# Changes to a helical minibinder against a Thorarchaeota DUF2283 protein

The surface covered by the binder consists mostly of β-strands, with adjoining loops and a lysine from a helix. Acidic side chains lie among valines, alanines, a leucine and a tyrosine, so it offers both charged and nonpolar partners. It belongs to a DUF2283 domain-containing protein from Candidatus Thorarchaeota.

Target sequence: MQVEYDKVADSVYFRFKGEDVAESIEIGEGVVIDYDSKGGICGIEVLAFSKRDLDLNRLVKLRDEELVAEVATV

Starting design, a minibinder of 82 residues: SAQDVFEASRFVARRLVALAQDIIENGDDPEERARTLEFVRVTILGLRAAIARALESGKMVPALRNLDSQAERLLTTVRAAQ

Folding the sequences together gives this model.
């Protein structure tokens, strides 16, 4: 997993191994899950990251499904 | 390509969301606020036009539709703050 933090945009993108994005689903305001053409999670976008109760150091240790569960509640 | 348009549009959208949120929440200068909101509004309209053209290819339709929906919500937020 690669983590892309954009301080200017206050956004974090968690990039997983996978193909190009085929579908994106917003599961909460500013929280988007990217799926590849095989239905696998290839990325997770979190906007307004600094305003959420999230710890990036902990999140980077999670697997894709675990990370989705964490960001779905914020 | 449709993928390139998607990636470029998404990058711009993230920055517009942040800029709009900052000026709405923290903008103290009425002239700067007005200029910034108008800049974001015009740029969103250009972004939506690019997405609409990309949708004509028939590729990445679900991803592009989701991105356009996000742009539309930002446009609504900006107009409400003007």
């Amino acid at each position: 997993m690669q983590v892309e933090y954009d301080k200017v945009a206050d956004s974090v993108y968690f990039r997983f191994k996978g193909e190009d994005v085929a579908e994106s689903i917003e599961i909460g305001e500013g929280v988007v899950i990217d799926y590849d053409s095989k239905g696998g999670i290839c990325g997770i976008e979190v906007l307004a990251f600094s305003k959420r109760d999230l710890d990036l150091n902990r999140l980077v240790k999670l697997r894709d499904e675990e990370l989705v569960a964490e960001v779905a509640t914020v | 390509s449709a993928q390139d348009v998607f990636e470029a549009s998404r990058f711009v959208a993230r920055r517009l969301v942040a800029l709009a949120q900052d000026i709405i929440e923290n903008g103290d200068d009425p002239e700067e606020r007005a200029r910034t909101l108008e800049f974001v509004r015009v740029t969103i309209l250009g972004l939506r036009a690019a997405i609409a053209r990309a949708l004509e290819s028939g590729k990445m339709v679900p991803a592009l539709r989701n991105l356009d929906s996000q742009a539309e919500r930002l446009l609504t937020t900006v107009r409400a703050a003007q």

All structures and effects on binding are computed, and none has been checked by experiment.

The binder meets the target through helix 1, helix 3 and the loop leading into helix 3. Each design is made from and compared with the baseline, the best design up to that point, which is initially the starting design.

## Design 1: asparagine in place of Met60

Modeled here is asparagine in place of Met60, which appears to impair binding. The methionine, in the binder's loop, rests against target Val21. Losing this nonpolar contact may be the cost, but the variant has no reliable bound structure to confirm it. Met60 stays.

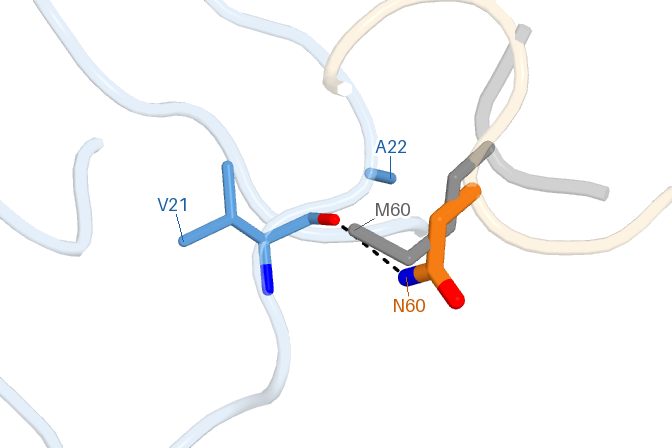
Asparagine (new, orange) in place of binder Met60 (old, gray), with target Val21 and Ala22 in blue. Here and below, any dashes link polar atoms that lie close in one sampled model; the text follows the consensus of the predictions, so the two can differ.

## Design 2: tryptophan in place of Arg15, leucine in place of Val17

With tryptophan in place of Arg15 and leucine in place of Val17, predicted binding is greatly reduced. On helix 1, binder Arg15 forms a salt bridge with target Asp6 and lies against target Val8 and Ala9, while binder Val17 grazes target Leu47. The changes remove a charge and add bulk, but the variant's placement is uncertain and their effects cannot be separated. Neither is kept.

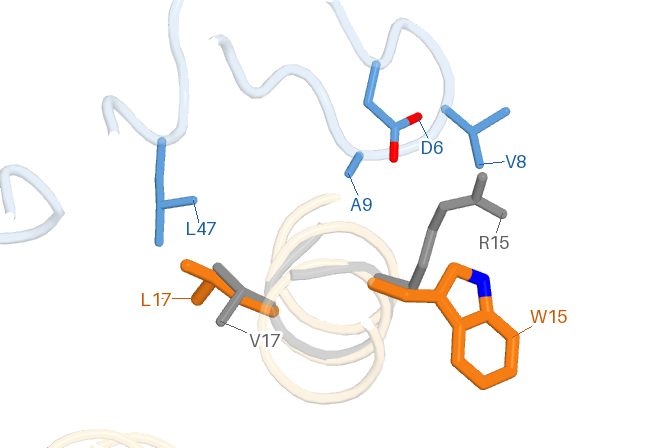
Tryptophan and leucine in place of binder Arg15 and Val17, overlaid on the baseline pose, with target Asp6, Val8, Ala9 and Leu47.

## Design 3: glycine in place of Pro62

Glycine in place of Pro62 is predicted to be highly favorable for binding. The proline, near the start of helix 3, presses against target Glu23, whereas glycine only brushes target Ala22, Glu23 and Ser24. Binder Arg14 also gains contact with target Leu47. Removing the ring plausibly lets the helix settle more comfortably along the target strand. Gly62 enters the baseline.

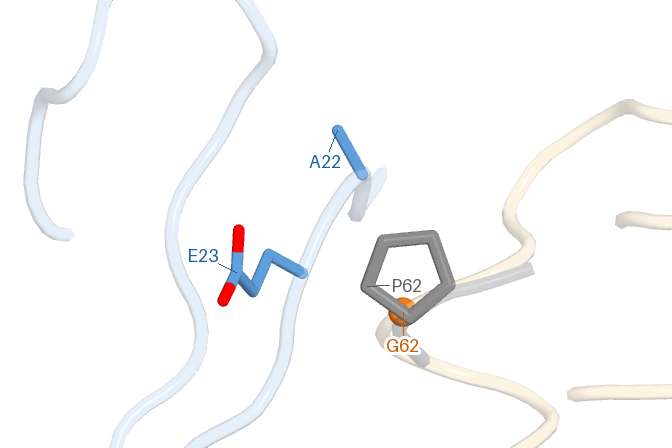
Glycine in place of binder Pro62, with target Ala22 and Glu23.

## Design 4: proline in place of Gln21

In the variant with proline in place of Gln21, the binder's modeled hold is weaker. The glutamine lightly touches target Ala48 and Lys51, and proline makes no lasting contact. Binder Arg14 loses target Leu47, and binder Glu25 loses its salt bridge to target Lys51. Proline cannot donate a backbone hydrogen bond, so it probably distorts helix 1. Gln21 stays.

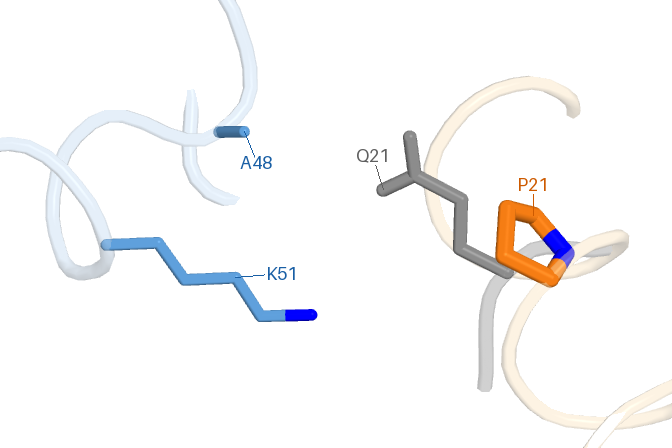
Proline in place of binder Gln21, with target Ala48 and Lys51.

## Design 5: tryptophan in place of Arg15

For the binder carrying tryptophan in place of Arg15, computed association is strongly disfavored relative to the baseline. The salt bridge to target Asp6 disappears, and the indole only skims target Val8 and Ala9. A backbone hydrogen bond between binder Ala63 and target Ala22 is also lost. The large ring seems a poor substitute for a polar partner to the aspartate, and the change is dropped.

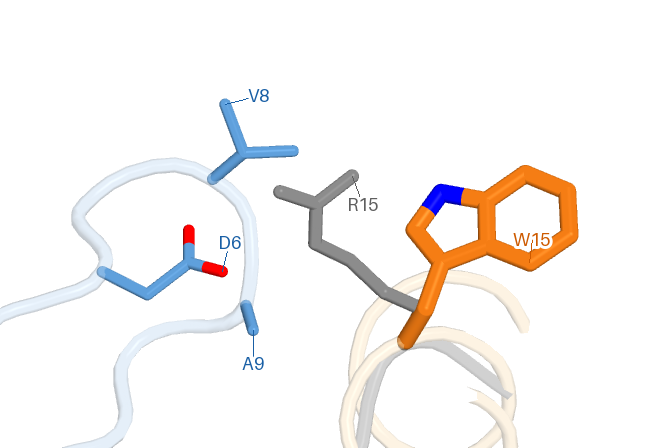
Tryptophan in place of binder Arg15, with target Asp6, Val8 and Ala9.

## Design 6: histidine in place of Arg15, arginine in place of Gln70

This model combines histidine in place of Arg15 with arginine in place of Gln70, and the pair appears to enhance binding. Histidine trades the salt bridge with target Asp6 for a hydrogen bond and still covers target Val8 and Ala9. On helix 3, the glutamine scarcely reaches target Glu26, Val32 and Glu45, whereas the longer, positive arginine lies against the first two and forms a salt bridge with the third.

Binder Arg10 gives up its own bridge to target Glu45 and gains contact with target Tyr13, while binder Arg14 settles against target Glu45. Both changes enter the baseline, and neither can be credited alone.

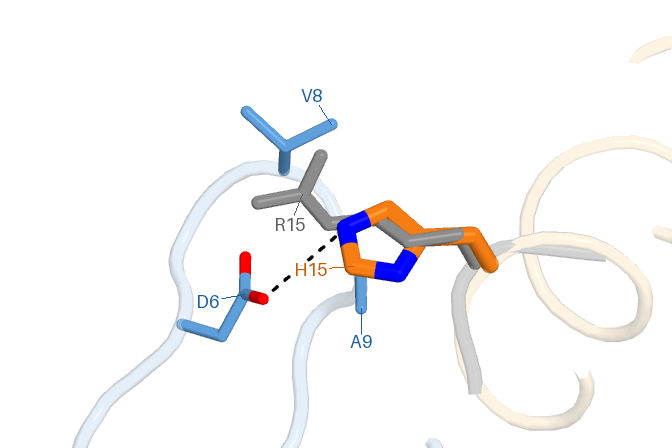
Histidine in place of binder Arg15, with target Asp6, Val8 and Ala9.

## Design 7: glutamine in place of Asn66

With glutamine in place of Asn66, predicted binding is essentially unaltered. The longer amide on helix 3 keeps target Ser24 and also reaches target Val32. Binder Arg10 regains its bridge to target Glu45 but leaves target Tyr13. Binder Arg70 exchanges target Glu26 for target Leu47, which binder Val17 loses. These gains and losses seem to cancel, and Asn66 stays.

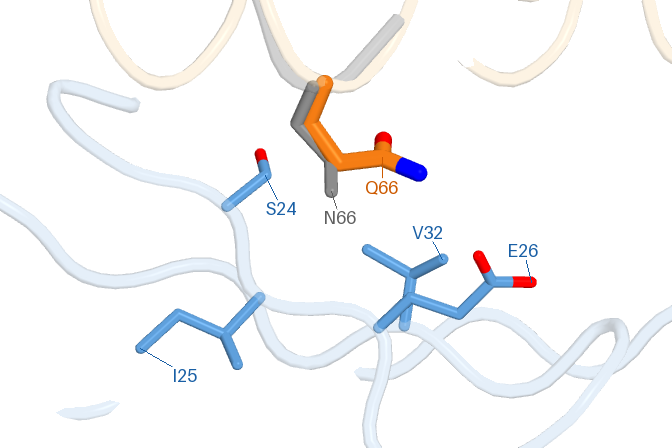
Glutamine in place of binder Asn66, with target Ser24, Ile25, Glu26 and Val32.

## Design 8: tyrosine in place of Arg10, valine in place of His15

Tyrosine in place of Arg10, together with valine in place of His15, is predicted to be very unfavorable for binding. Tyrosine lacks the charge for the arginine's salt bridge to target Asp34, and valine cannot reproduce the histidine's hydrogen bond to target Asp6. Either loss could matter, and no dependable complex emerges. Neither change is kept.

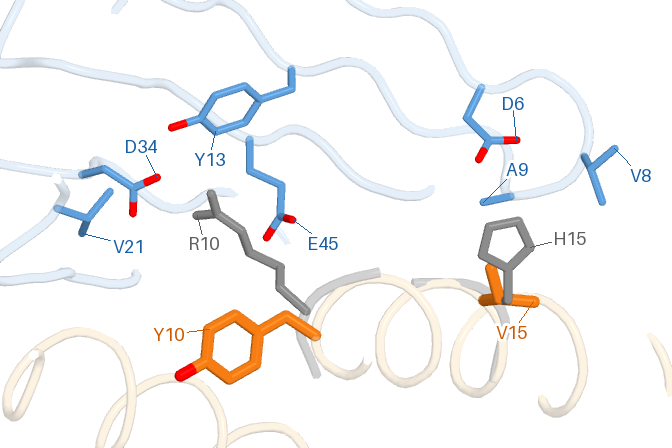
Tyrosine and valine in place of binder Arg10 and His15, overlaid on the baseline pose, with target Asp6, Val8, Ala9, Tyr13, Val21, Asp34 and Glu45.

## Design 9: histidine in place of Gly62

In the variant with histidine in place of Gly62, the expected hold on the target is much weaker. Like glycine, histidine makes only glancing contact with target Ala22 and Glu23. Binder Ala63, however, loses its backbone hydrogen bond to target Ala22, and binder Arg70 leaves target Glu26. The ring may keep helix 3 from seating against the strand. Gly62 stays.

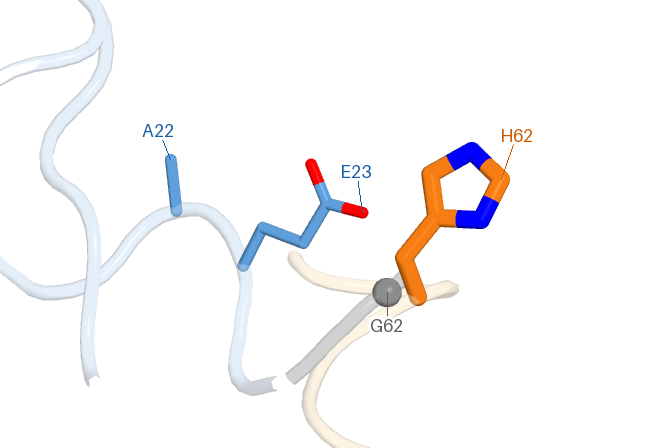
Histidine in place of binder Gly62, with target Ala22 and Glu23.

## Design 10: asparagine in place of Met60

For the binder carrying asparagine in place of Met60, predicted association is favored over the baseline. Nonpolar contact with target Val21 gives way to a hydrogen bond to its backbone, and binder Gln3 bonds to that backbone too. Salt bridges form from binder Glu7 to target Arg15 and from binder Arg10 to target Glu45, while binder Ala63 leaves target Glu23. Asn60 enters the baseline.

The same change fares worse in the starting design, so its value depends on context. Nearby Gly62 may help position the binder's loop, although the two baselines also differ at positions 15 and 70.

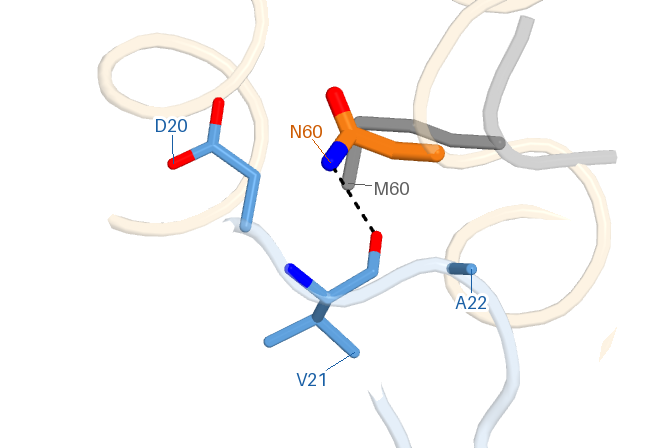
Asparagine in place of binder Met60, with target Asp20, Val21 and Ala22.

## Design 11: asparagine in place of Ala63

The change modeled here, asparagine in place of Ala63, appears to impair binding severely. The alanine on helix 3 sits against target Val21 and shares a backbone hydrogen bond with target Ala22, whereas asparagine meets target Glu23. Binder Asn60, Glu7 and Val17 lose their links to target Val21, Arg15 and Leu47, respectively. Such scattered losses suggest that the larger side chain shifts the whole binder. Ala63 stays.

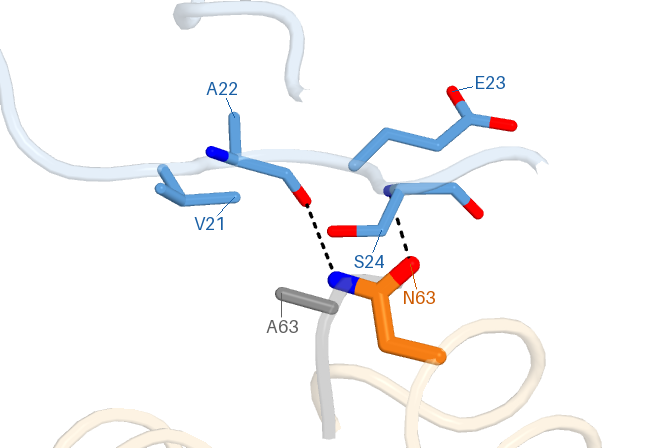
Asparagine in place of binder Ala63, with target Val21, Ala22, Glu23 and Ser24.

## Design 12: tyrosine in place of Arg10

With tyrosine in place of Arg10, computed binding is sharply reduced. This helix 1 arginine lies against target Tyr13 and bridges target Asp34 and Glu45, which apparently outweighs the like charge of nearby target Arg15. A neutral ring cannot supply those bridges, a likely explanation even though the variant cannot be placed reliably. Arg10 stays.

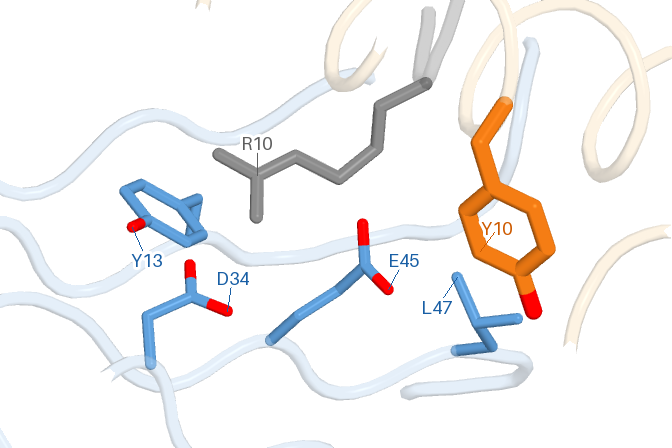
Tyrosine in place of binder Arg10, overlaid on the baseline pose, with target Tyr13, Asp34, Glu45 and Leu47.

## Design 13: aspartate in place of Glu25

Aspartate in place of Glu25 is predicted to be roughly neutral for binding. The glutamate on helix 1 pairs with target Lys51, while the shorter aspartate holds no consistent contact. That salt bridge seems to contribute little, perhaps because water competes for both charges. Glu25 stays.

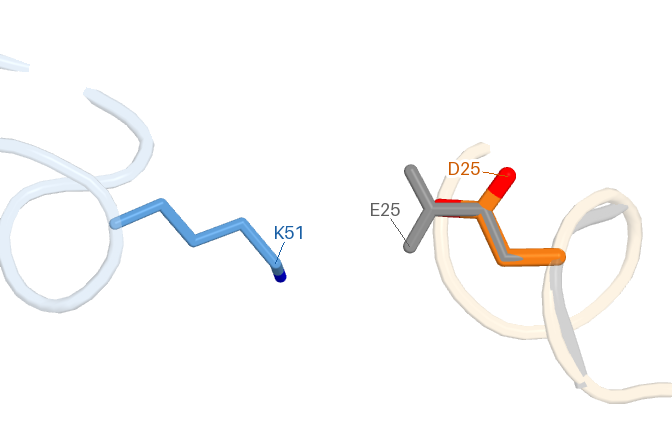
Aspartate in place of binder Glu25, with target Lys51.

## Design 14: tyrosine in place of Phe11

In the variant with tyrosine in place of Phe11, the binder's modeled hold is about the same. Either ring on helix 1 only grazes target Asp6, and the added hydroxyl appears to find no steady partner on the target. Phe11 stays.

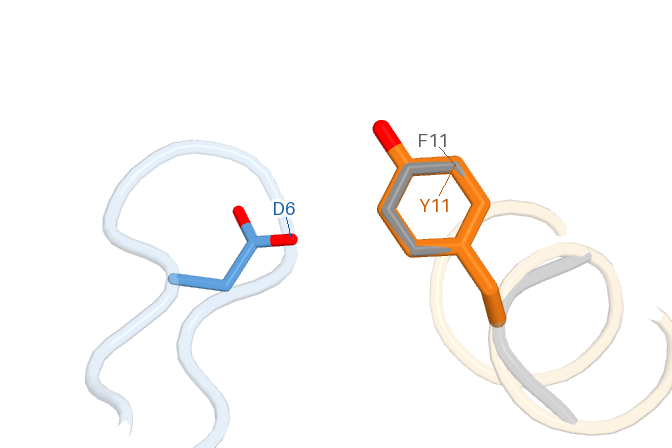
Tyrosine in place of binder Phe11, with target Asp6.

## Design 15: tyrosine in place of His15

For the binder carrying tyrosine in place of His15, predicted association is disfavored relative to the baseline. Tyrosine keeps the hydrogen bond to target Asp6 and the contacts with target Val8 and Ala9, and it leans on the aspartate as well, so local contacts do not explain the result. Losing the bridge between binder Glu7 and target Arg15 may contribute. His15 stays.

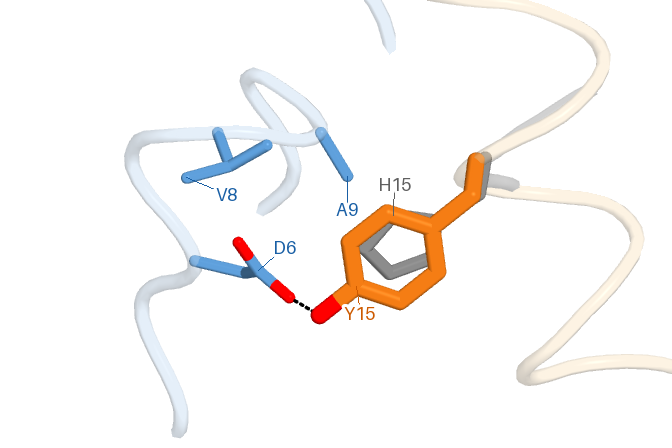
Tyrosine in place of binder His15, with target Asp6, Val8 and Ala9.

## Design 16: histidine in place of Gly62

Modeled on the baseline that now includes Asn60, histidine in place of Gly62 appears to impair binding greatly. Histidine rests on target Glu23, but the backbone hydrogen bonds from binder positions 62 and 63 to target Ala22 are lost. Binder Ala63 also leaves target Val21, and binder Glu7 parts from target Arg15. Bulk again seems to obstruct the meeting of the backbones. Gly62 stays.

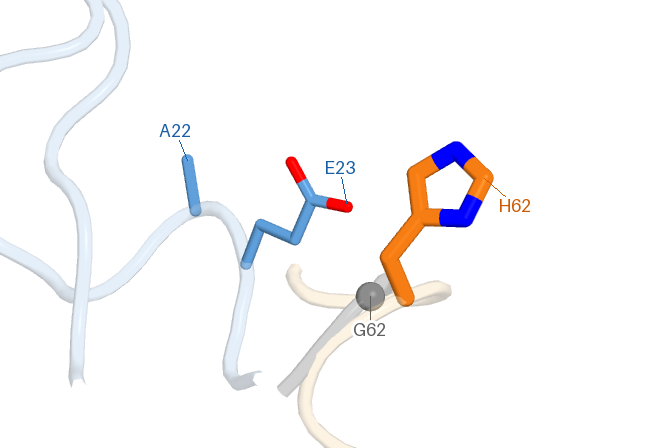
Histidine in place of binder Gly62, with target Ala22 and Glu23.

## Design 17: tryptophan in place of Arg10, methionine in place of Arg70

With tryptophan in place of Arg10 and methionine in place of Arg70, expected binding is greatly reduced. Both arginines pair with target Glu45, and binder Arg10 also pairs with target Asp34. Neutral replacements probably leave this acidic patch poorly matched, but the bound arrangement is uncertain and the methionine's share of the loss is unknown. Neither change is kept.

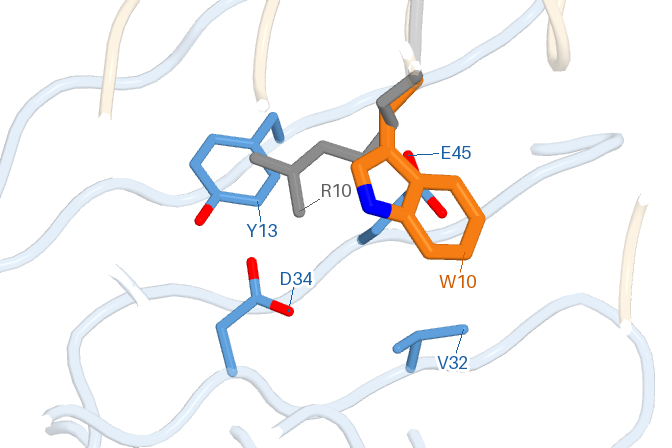
Tryptophan in place of binder Arg10, overlaid on the baseline pose, with target Tyr13, Val32, Asp34 and Glu45.

## Design 18: histidine in place of Arg10

Histidine in place of Arg10 is computed to be very unfavorable for binding. No trustworthy bound structure results. Although polar, histidine is shorter than arginine and mostly uncharged at neutral pH, so it probably cannot bridge target Asp34 and Glu45. Arg10 stays.

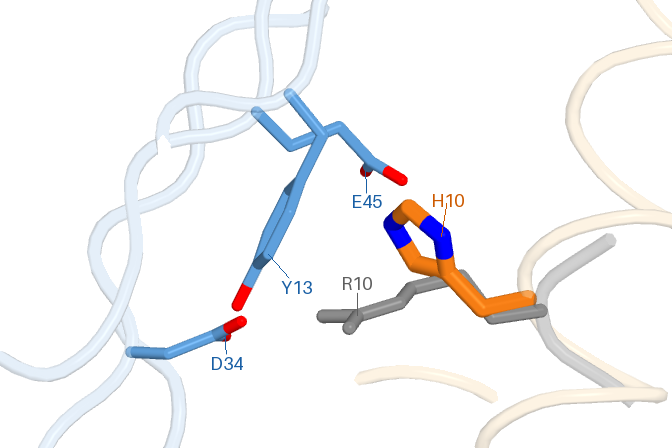
Histidine in place of binder Arg10, overlaid on the baseline pose, with target Tyr13, Asp34 and Glu45.

## Design 19: alanine in place of Gly62

In the variant with alanine in place of Gly62, the predicted hold is weaker. Binder residues 62 and 63 both rest on target Glu23 and lose their backbone hydrogen bonds to target Ala22, and binder Ala63 leaves target Val21. A new hydrogen bond from binder Asn66 to the backbone of target Ser24 evidently does not compensate. Even a methyl group seems too large here, and Gly62 stays.

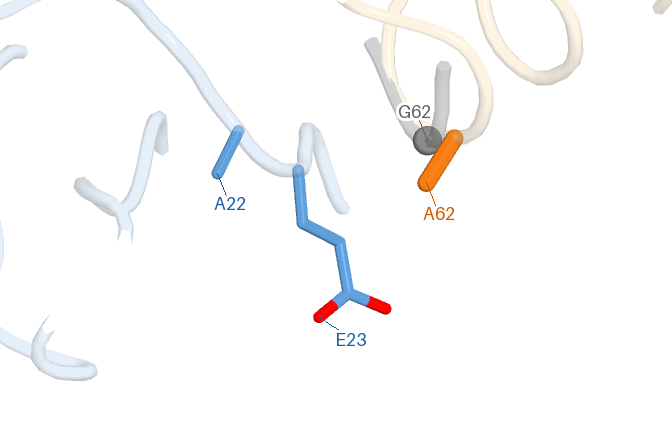
Alanine in place of binder Gly62, with target Ala22 and Glu23.

## What this target wants from a binder

The best design overall is design 10, predicted to bind far better than the starting design. It carries histidine in place of Arg15, asparagine in place of Met60, glycine in place of Pro62 and arginine in place of Gln70.

Its sequence: SAQDVFEASRFVARHLVALAQDIIENGDDPEERARTLEFVRVTILGLRAAIARALESGKNVGALRNLDSRAERLLTTVRAAQ

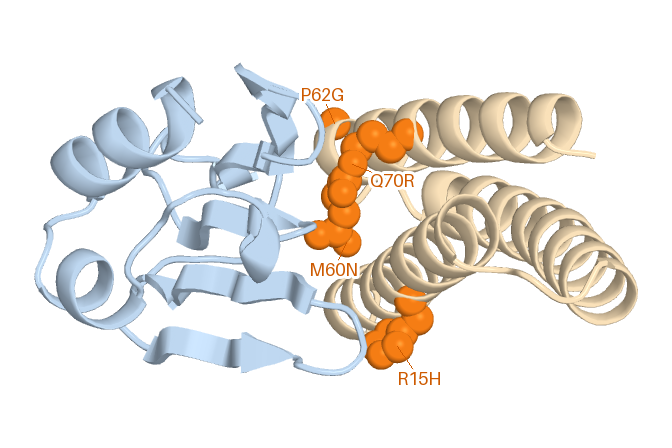
The whole final complex, with the target pale blue, the binder pale orange and side chains that differ from the start as orange spheres.

The predictions favor long, positive side chains over the acidic patch at target Asp34 and Glu45. Binder Arg10 is the clearest case, since every replacement tried fares far worse. Binder Arg14 and Arg70 also pair with target Glu45, though their separate contributions are not isolated.

Along target Val21 to Glu23, the predictions favor small residues that let the backbones meet: glycine at binder position 62 and alanine at 63. In that setting, with binder His15 and Arg70 also present, asparagine at 60 is preferred and bonds to the target backbone. Binder position 15 appears to need a polar partner for target Asp6 that also covers target Val8 and Ala9, as histidine and arginine do. Conservative changes at binder positions 11, 25 and 66 make little predicted difference.

The models argue against ring side chains at binder position 10, tryptophan or tyrosine at 15, proline at 21 within helix 1, and added bulk at 62 or 63.